A binder at this site on NHP2-like protein 1 has to satisfy three kinds of chemistry together: a strand edge that needs backbone hydrogen bonds, aromatic and aliphatic side chains that need cover from water, and acidic groups on the neighboring helices.

Target sequence: MTAESDVNPKAYPLADATLTKTILDLVQQAANYKQLRKGANEATKTLNRGIAEFIVMAADAEPLEIILHLPLLCEDKNVPYVFVRSKQALGRACGVSRPVIATSVTIKEGSQLKPQIQSVQMAIERLLNVSVLRSRHKYYFKFYI

Starting minibinder, 63 residues: PEYINGHAAVTLEVLETDSPAQIARKFERAVRRAVGGRYRRVRRRARRILRHILRLVAALRAQ

Modelled complex:
Amino acid sequence: MTAESDVNPKAYPLADATLTKTILDLVQQAANYKQLRKGANEATKTLNRGIAEFIVMAADAEPLEIILHLPLLCEDKNVPYVFVRSKQALGRACGVSRPVIATSVTIKEGSQLKPQIQSVQMAIERLLNVSVLRSRHKYYFKFYI
Amino acid sequence: PEYINGHAAVTLEVLETDSPAQIARKFERAVRRAVGGRYRRVRRRARRILRHILRLVAALRAQ
């Protein structure tokens, strides 16, 4: 089964199918509005320049380690970030015929996409997956940090 | 390049009677034990997870 156990646990947080569709639709619109940068190096530049609204990465990047500096930089810059499962799907959303392993949706004043961008940013924050098991008079929370 | 975004697995034990402050202290100790000197790099994510845990505890107690 190609369940979540096939995804590298370092690809955190991972969007579910519904959120992935929303993210990829927004990435496509961002490309049309010239609010998208493609590639890990370009994403790094937007984070350092302070013009990134949020970062989308592909969990099936091989090796995944080539984009793992992006989550750290996003935490430093207070920028939301999320993984989707497929670099092919991300590439198609970007409007290119090749896989894309990282993108940055960028700030544009007066953008018509602002409400959708804010909605995705909030949805990313809600992706924290914390499992809980109740046993006797205790709770056991399991999470990855 | 240095890769610092390792995911450390954490299990946090919380008593049904623990106060929010006690939960926060237990949480911080567990995270520091898991990530050591990298705590500053995960601080924002840790705060988001703690807030979520406190909400879950409150919801479970209201049942």

Nothing here is measured in a lab: every structure and every outcome is a computed prediction.

At the start, the binder's first strand pairs with the target's backbone from Tyr139 to Ile145. Its first helix rests on target Phe143 and Ile145, while its second covers Tyr139, Phe141 and Phe143 and reaches the target acids Glu75 and Glu125. Each variant is made from, and compared with, the best design so far, called the template.

## Variant 1: position 15

The predicted outcome of leucine 15 to aspartate is essentially no change in binding. This binder strand residue trades packing against target Lys138 for a salt bridge to it, while binder Glu13 loses its hydrogen bond to target Tyr140. The gains and losses may cancel, and the template keeps leucine.

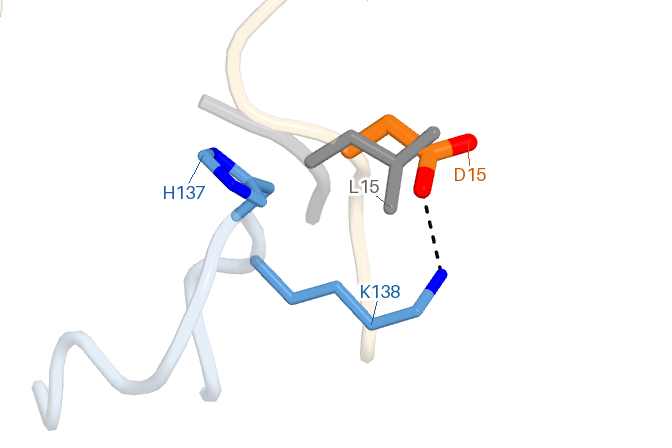
Leucine 15 (gray) to aspartate (orange), with target His137 and Lys138 (blue). These views use one predicted model apiece and draw its polar contacts as dashes; the text goes by what most predictions agree on, which may be fewer bonds.

## Variant 2: position 31

If valine 31 is mutated to threonine, the binder is expected to bind about as strongly. Both branched side chains reach from the first helix to target Phe143 and Ile145, so their similar shape probably makes the hydroxyl tolerable. Valine stays.

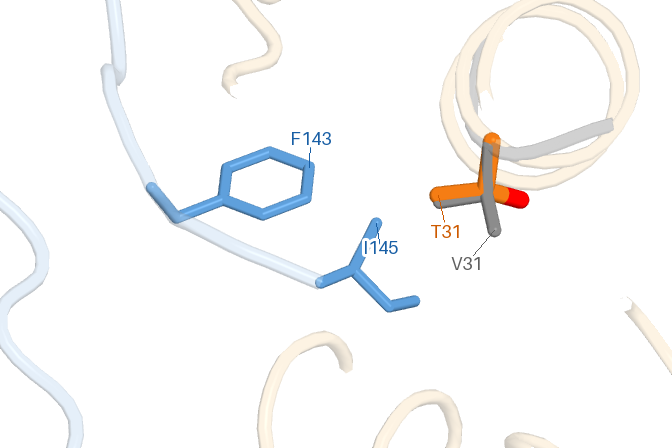
Valine 31 to threonine, with target Phe143 and Ile145.

## Variant 3: position 48

The computed verdict on arginine 48 to tyrosine is improved binding. This second-helix position gives up salt bridges to target Glu75 and Glu125 and instead lies against Glu75, Pro80, Tyr81 and Leu128, a surface that seems to suit a broad ring. Other binder residues engage the target's acids: Arg44 pairs with Asp76, and His52 hydrogen-bonds to Glu125. This variant becomes the template.

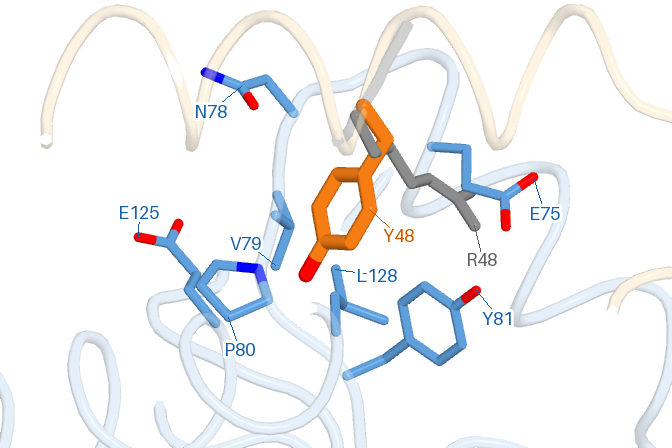
Arginine 48 to tyrosine, with target Glu75, Pro80, Tyr81, Glu125 and Leu128.

## Variant 4: position 49

Isoleucine 49 to glutamate in the binder is expected to lower affinity. The side chain still reaches from the second helix to target Leu128 and Phe143, but now places a carboxylate among nonpolar groups, probably losing hydration without gaining a partner. Isoleucine is retained.

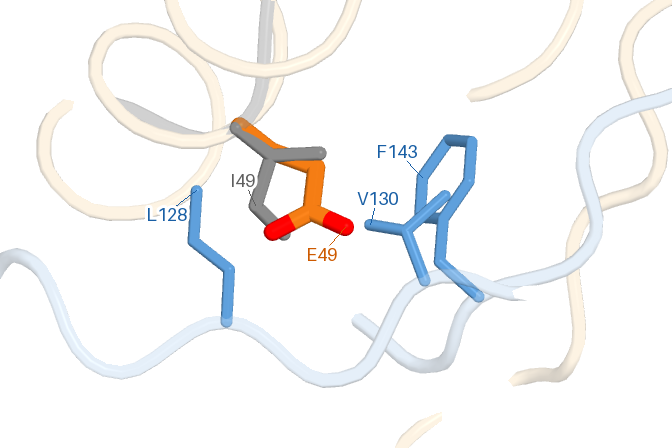
Isoleucine 49 to glutamate, with target Leu128, Val130 and Phe143.

## Variant 5: position 61

The modelled outcome of arginine 61 to lysine is no appreciable change in binding. Near the end of the second helix, either residue only grazes target Tyr139, and the charge is conserved. The template is unchanged.

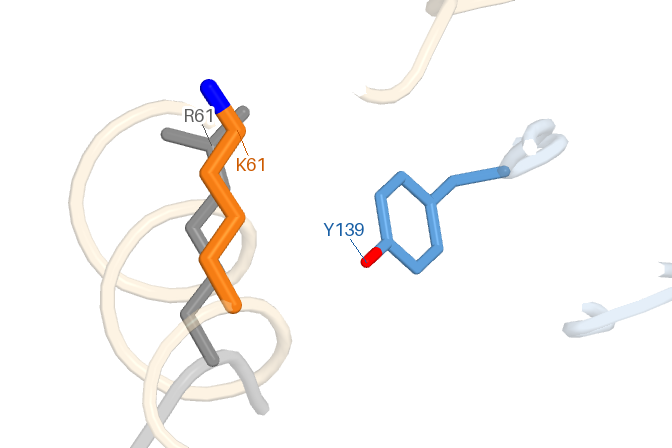
Arginine 61 to lysine, with target Tyr139.

## Variant 6: positions 15 and 45

With leucine 15 to isoleucine and arginine 45 to lysine, the binder is predicted to bind less strongly. On the strand, Ile15 only brushes target Lys138, where leucine packs. On the second helix, Lys45 keeps contact with target Tyr12 and Ile145 and adds a hydrogen bond to the Tyr144 backbone, but binder Arg44 loses its salt bridge to target Asp76. Neither mutation can be blamed alone, and neither is kept.

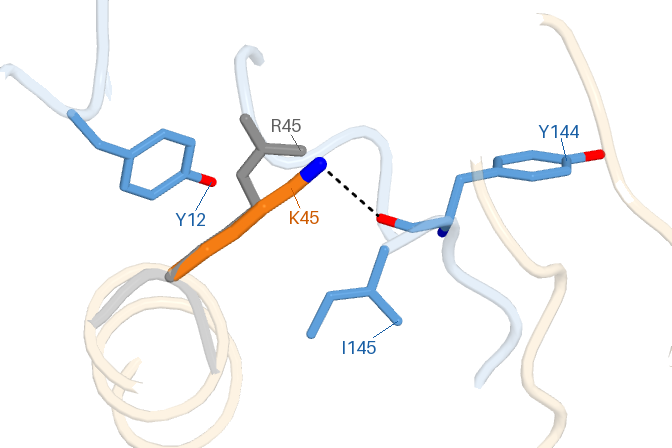
Arginine 45 to lysine, with target Tyr12, Tyr144 and Ile145.

## Variant 7: position 10

The predicted verdict on valine 10 to tyrosine is reduced binding. This strand residue keeps its backbone hydrogen bond to target Phe143 and its packing against Phe143 and Ile145. Binder Ile53, however, loses contact with Phe143, which suggests that the larger ring crowds the space between strand and helix. Valine stays.

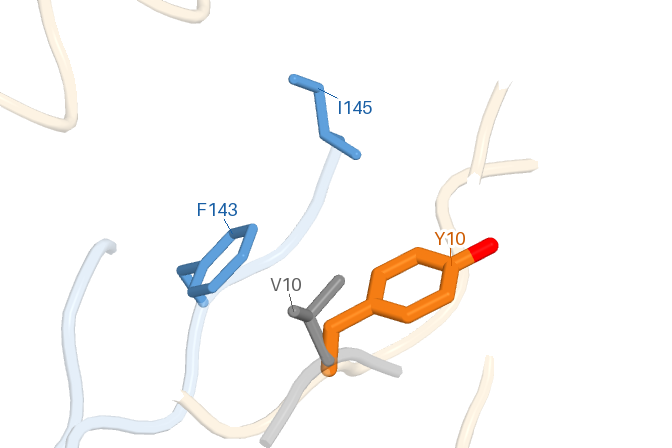
Valine 10 to tyrosine, with target Phe143 and Ile145.

## Variant 8: positions 48 and 55

Tyrosine 48 to lysine, together with arginine 55 to lysine, is expected to lower affinity. Binder Lys48 forms a salt bridge to target Glu125 but abandons the ring's packing surface. Farther along the helix, Lys55 fails to hold the bridge that arginine makes to the same glutamate. Either loss could matter, and both mutations are dropped.

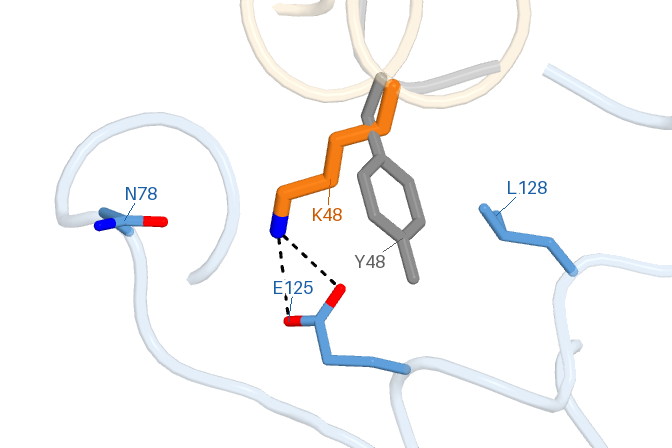
Tyrosine 48 to lysine, with target Asn78, Glu125 and Leu128.

## Variant 9: position 48

The computed outcome of tyrosine 48 to methionine is a loss of binding strength. Methionine still meets target Glu75, Tyr81 and Leu128 but misses Pro80, and binder Arg44 and His52 lose their polar links to target Asp76 and Glu125. A flexible nonpolar chain appears to be an incomplete substitute for the ring, so tyrosine remains.

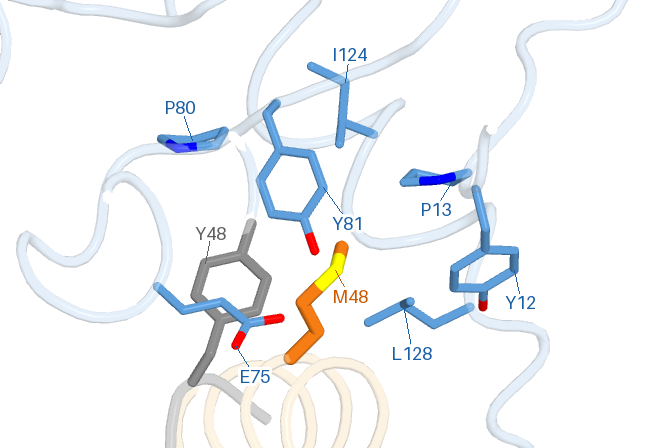
Tyrosine 48 to methionine, with target Glu75, Pro80, Tyr81 and Leu128.

## Variant 10: position 55

If arginine 55 is mutated to serine, the binder is predicted to bind less strongly. Short and uncharged, serine cannot keep the salt bridge to target Glu125. The binder also shifts on the target, and its Arg44 parts from target Asp76, so the lost bridge may help to position the second helix. Arginine stays.

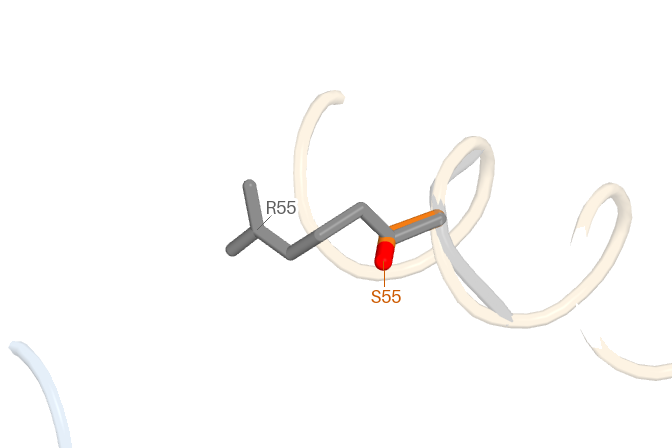
Arginine 55 to serine, with no target residue near enough to be drawn.

## Variant 11: position 52

The modelled verdict on histidine 52 to glutamine is roughly unchanged binding. This second-helix residue stays against target Glu125 but loses its hydrogen bonds to Glu125 and Asn129. Those bonds apparently contribute little, perhaps because water can replace them. The template keeps histidine.

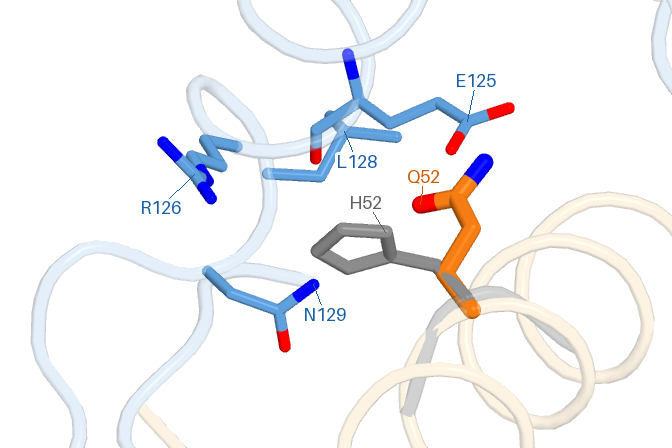
Histidine 52 to glutamine, with target Glu125, Arg126, Leu128 and Asn129.

## Variant 12: positions 4 and 7

Isoleucine 4 to arginine, together with histidine 7 to arginine, is expected to raise affinity. In the binder's opening loop, Arg4 lies against target Tyr144, whereas isoleucine has no lasting contact. On the strand, Arg7 keeps target Tyr12 and Tyr144 and adds Ile145, while binder Glu2 gains a hydrogen bond to Tyr144. Arginine's flat, charged tip often pairs well with aromatic rings, which may help here, though this variant cannot divide the credit. Both mutations enter the template.

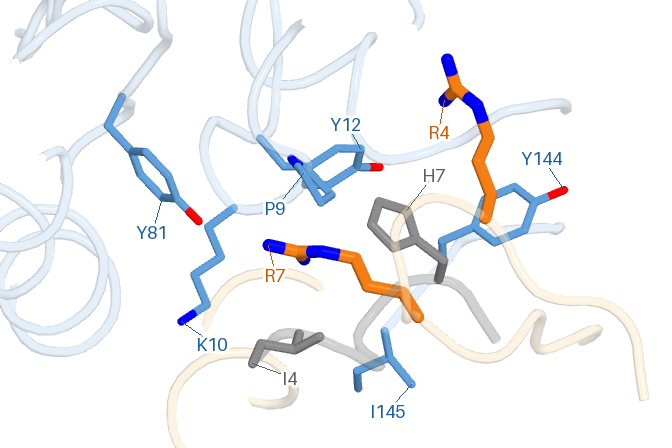
Isoleucine 4 and histidine 7 to arginine, with target Tyr12, Tyr144 and Ile145.

## Variant 13: position 48

The predicted outcome of tyrosine 48 to valine is weaker engagement of the target. Valine touches target Tyr12 and Leu128 but seems too short to reach Glu75, Asn78, Pro80 and Tyr81 as the ring does. Binder Arg45 also loses its salt bridge to target Glu75. Tyrosine is retained.

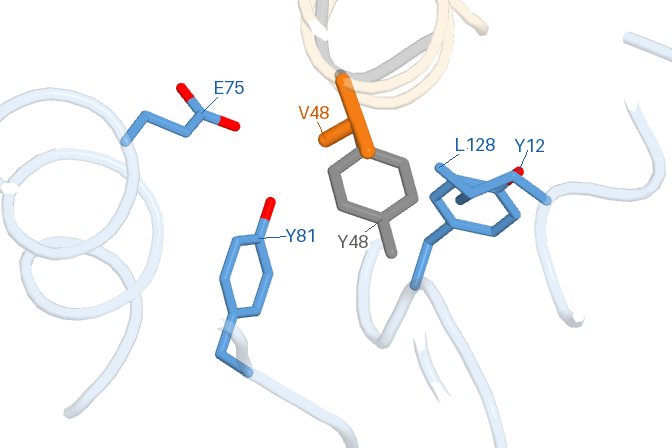
Tyrosine 48 to valine, with target Tyr12, Glu75, Tyr81 and Leu128.

## Variant 14: position 48

If tyrosine 48 is returned to arginine, the binder is expected to bind far less strongly. Arginine forms a salt bridge to target Glu75 and still meets Tyr81 and Leu128, but loses Asn78 and Pro80. As in variant 3, ring packing appears to be worth more than charge pairing, although the contacts hardly explain so large a drop. The template is unchanged.

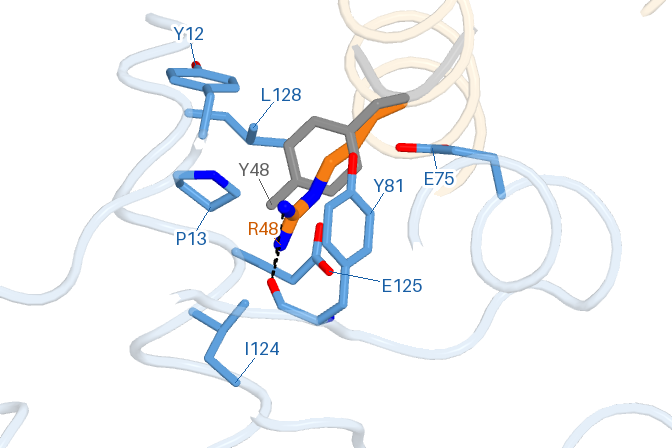
Tyrosine 48 to arginine, with target Glu75, Tyr81, Glu125 and Leu128.

## Variant 15: position 52

The computed verdict on histidine 52 to tyrosine is greatly improved binding. Tyrosine gives up the hydrogen bond to target Glu125 but still rests against that residue and extends to Leu128 and Val130. Binder Ile53 and Leu56 also close onto target Val130. The gain plausibly comes from a more continuous nonpolar patch, which neither histidine nor glutamine provides. Tyr52 joins the template.

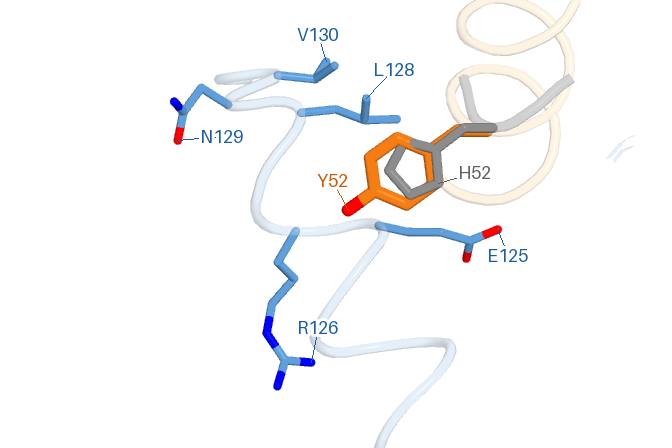
Histidine 52 to tyrosine, with target Glu125, Leu128 and Val130.

## Variant 16: position 4

Arginine 4 to isoleucine in the binder is expected to lower affinity sharply. Isoleucine keeps contact with target Tyr144 and even adds target Lys10 and Tyr12, yet binder Ile53 and Leu56 come away from target Val130. This reversal isolates Arg4 as important in the current template, perhaps through its charge beside the Tyr144 ring, though the local contacts do not settle why. Arginine stays.

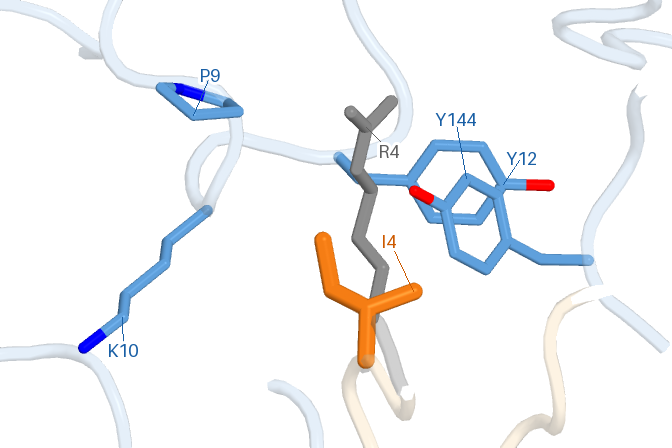
Arginine 4 to isoleucine, with target Pro9, Lys10, Tyr12 and Tyr144.

## Variant 17: position 49

The modelled outcome of isoleucine 49 to leucine is a large loss of affinity. Leucine keeps target Phe143 and adds Leu128, while binder Arg45 rearranges its hydrogen bonds and binder Ile53 leaves target Val130. Different branching may reseat the helix, but these modest changes do not account for the size of the loss. Isoleucine remains.

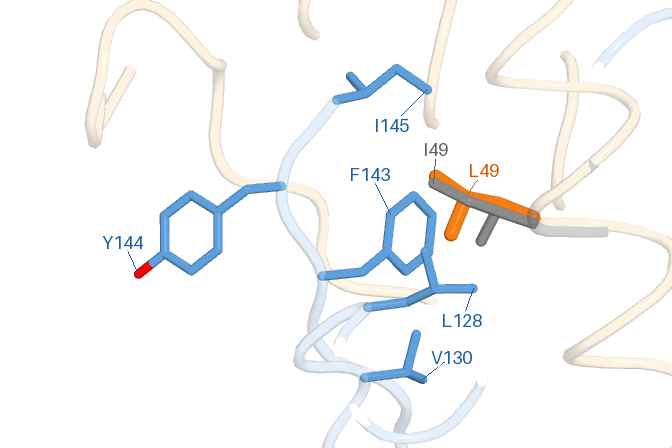
Isoleucine 49 to leucine, with target Leu128, Val130 and Phe143.

## Variant 18: positions 15 and 52

With leucine 15 to lysine and tyrosine 52 to threonine, the binder is predicted to bind much less strongly. Binder Lys15 only skims target His137 and the like-charged Lys138. Binder Thr52 retains target Glu125 but loses Leu128 and Val130. Variant 15 makes the missing ring a likely contributor, but the two effects are not separated here. Neither mutation is kept.

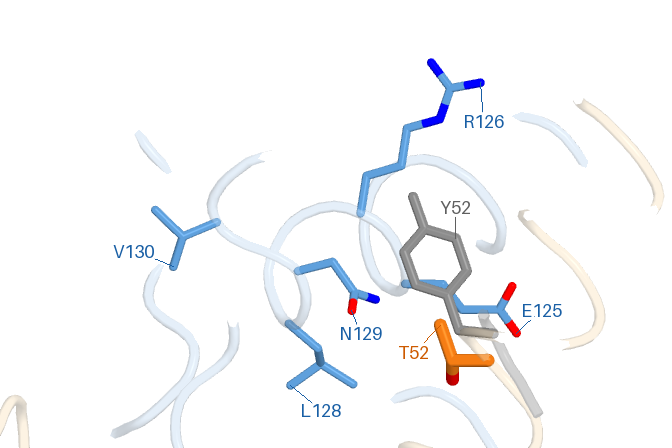
Tyrosine 52 to threonine, with target Glu125, Leu128 and Val130.

## Variant 19: position 12

The predicted verdict on leucine 12 to valine is reduced binding. This binder strand residue keeps its backbone hydrogen bond to target Phe141, but its side chain now meets Phe143 instead of Phe141. The shorter residue probably leaves Phe141 less well covered. Leucine stays.

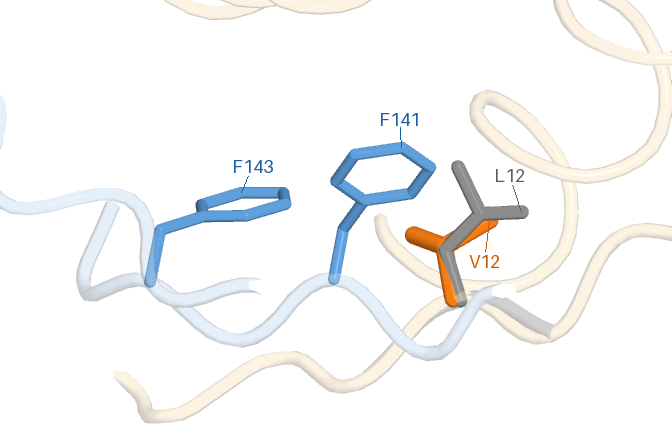
Leucine 12 to valine, with target Phe141 and Phe143.

## What the target favors

The best design is variant 15, which carries isoleucine 4 to arginine, histidine 7 to arginine, arginine 48 to tyrosine and histidine 52 to tyrosine. Its interface is confidently modelled, and it is predicted to bind far better than the starting design.

Final sequence: PEYRNGRAAVTLEVLETDSPAQIARKFERAVRRAVGGRYRRVRRRARYILRYILRLVAALRAQ

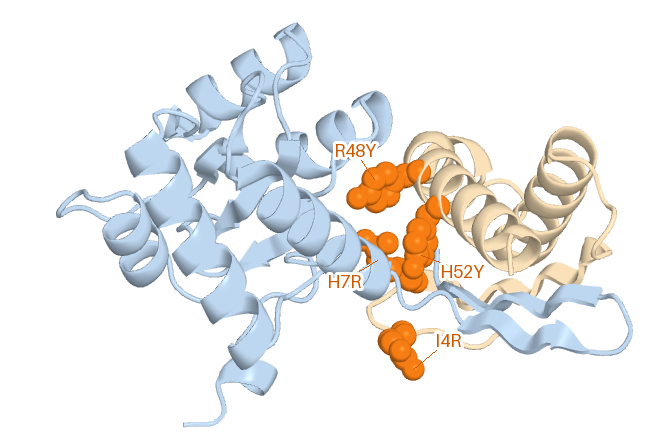
The final complex, with the target pale blue, the binder pale orange and side chains that differ from the start as orange spheres.

The predictions favor a binder that pairs its backbone with the target's strand through positions 8, 10, 12, 14 and 16, and covers target Phe141 and Phe143 with closely fitted aliphatic residues: Val10, Leu12 and Ile49. On the second helix, they favor tyrosine at 48, against target Glu75, Tyr81 and Leu128, and at 52, against target Glu125, Leu128 and Val130. Around this core, binder Arg55 pairs with target Glu125, and binder Arg4 lies on target Tyr144. Binder Arg7 and Arg45 also make contacts, but neither is tested alone.

Binder positions 15, 31 and 61 tolerate aspartate, threonine and lysine respectively, without predicted gain. The predictions disfavor replacing either helix tyrosine with a nonaromatic residue, removing the arginine at 4 or 55, putting a bulky ring at 10, shortening the side chain at 12, and introducing charge or even different branching at 49.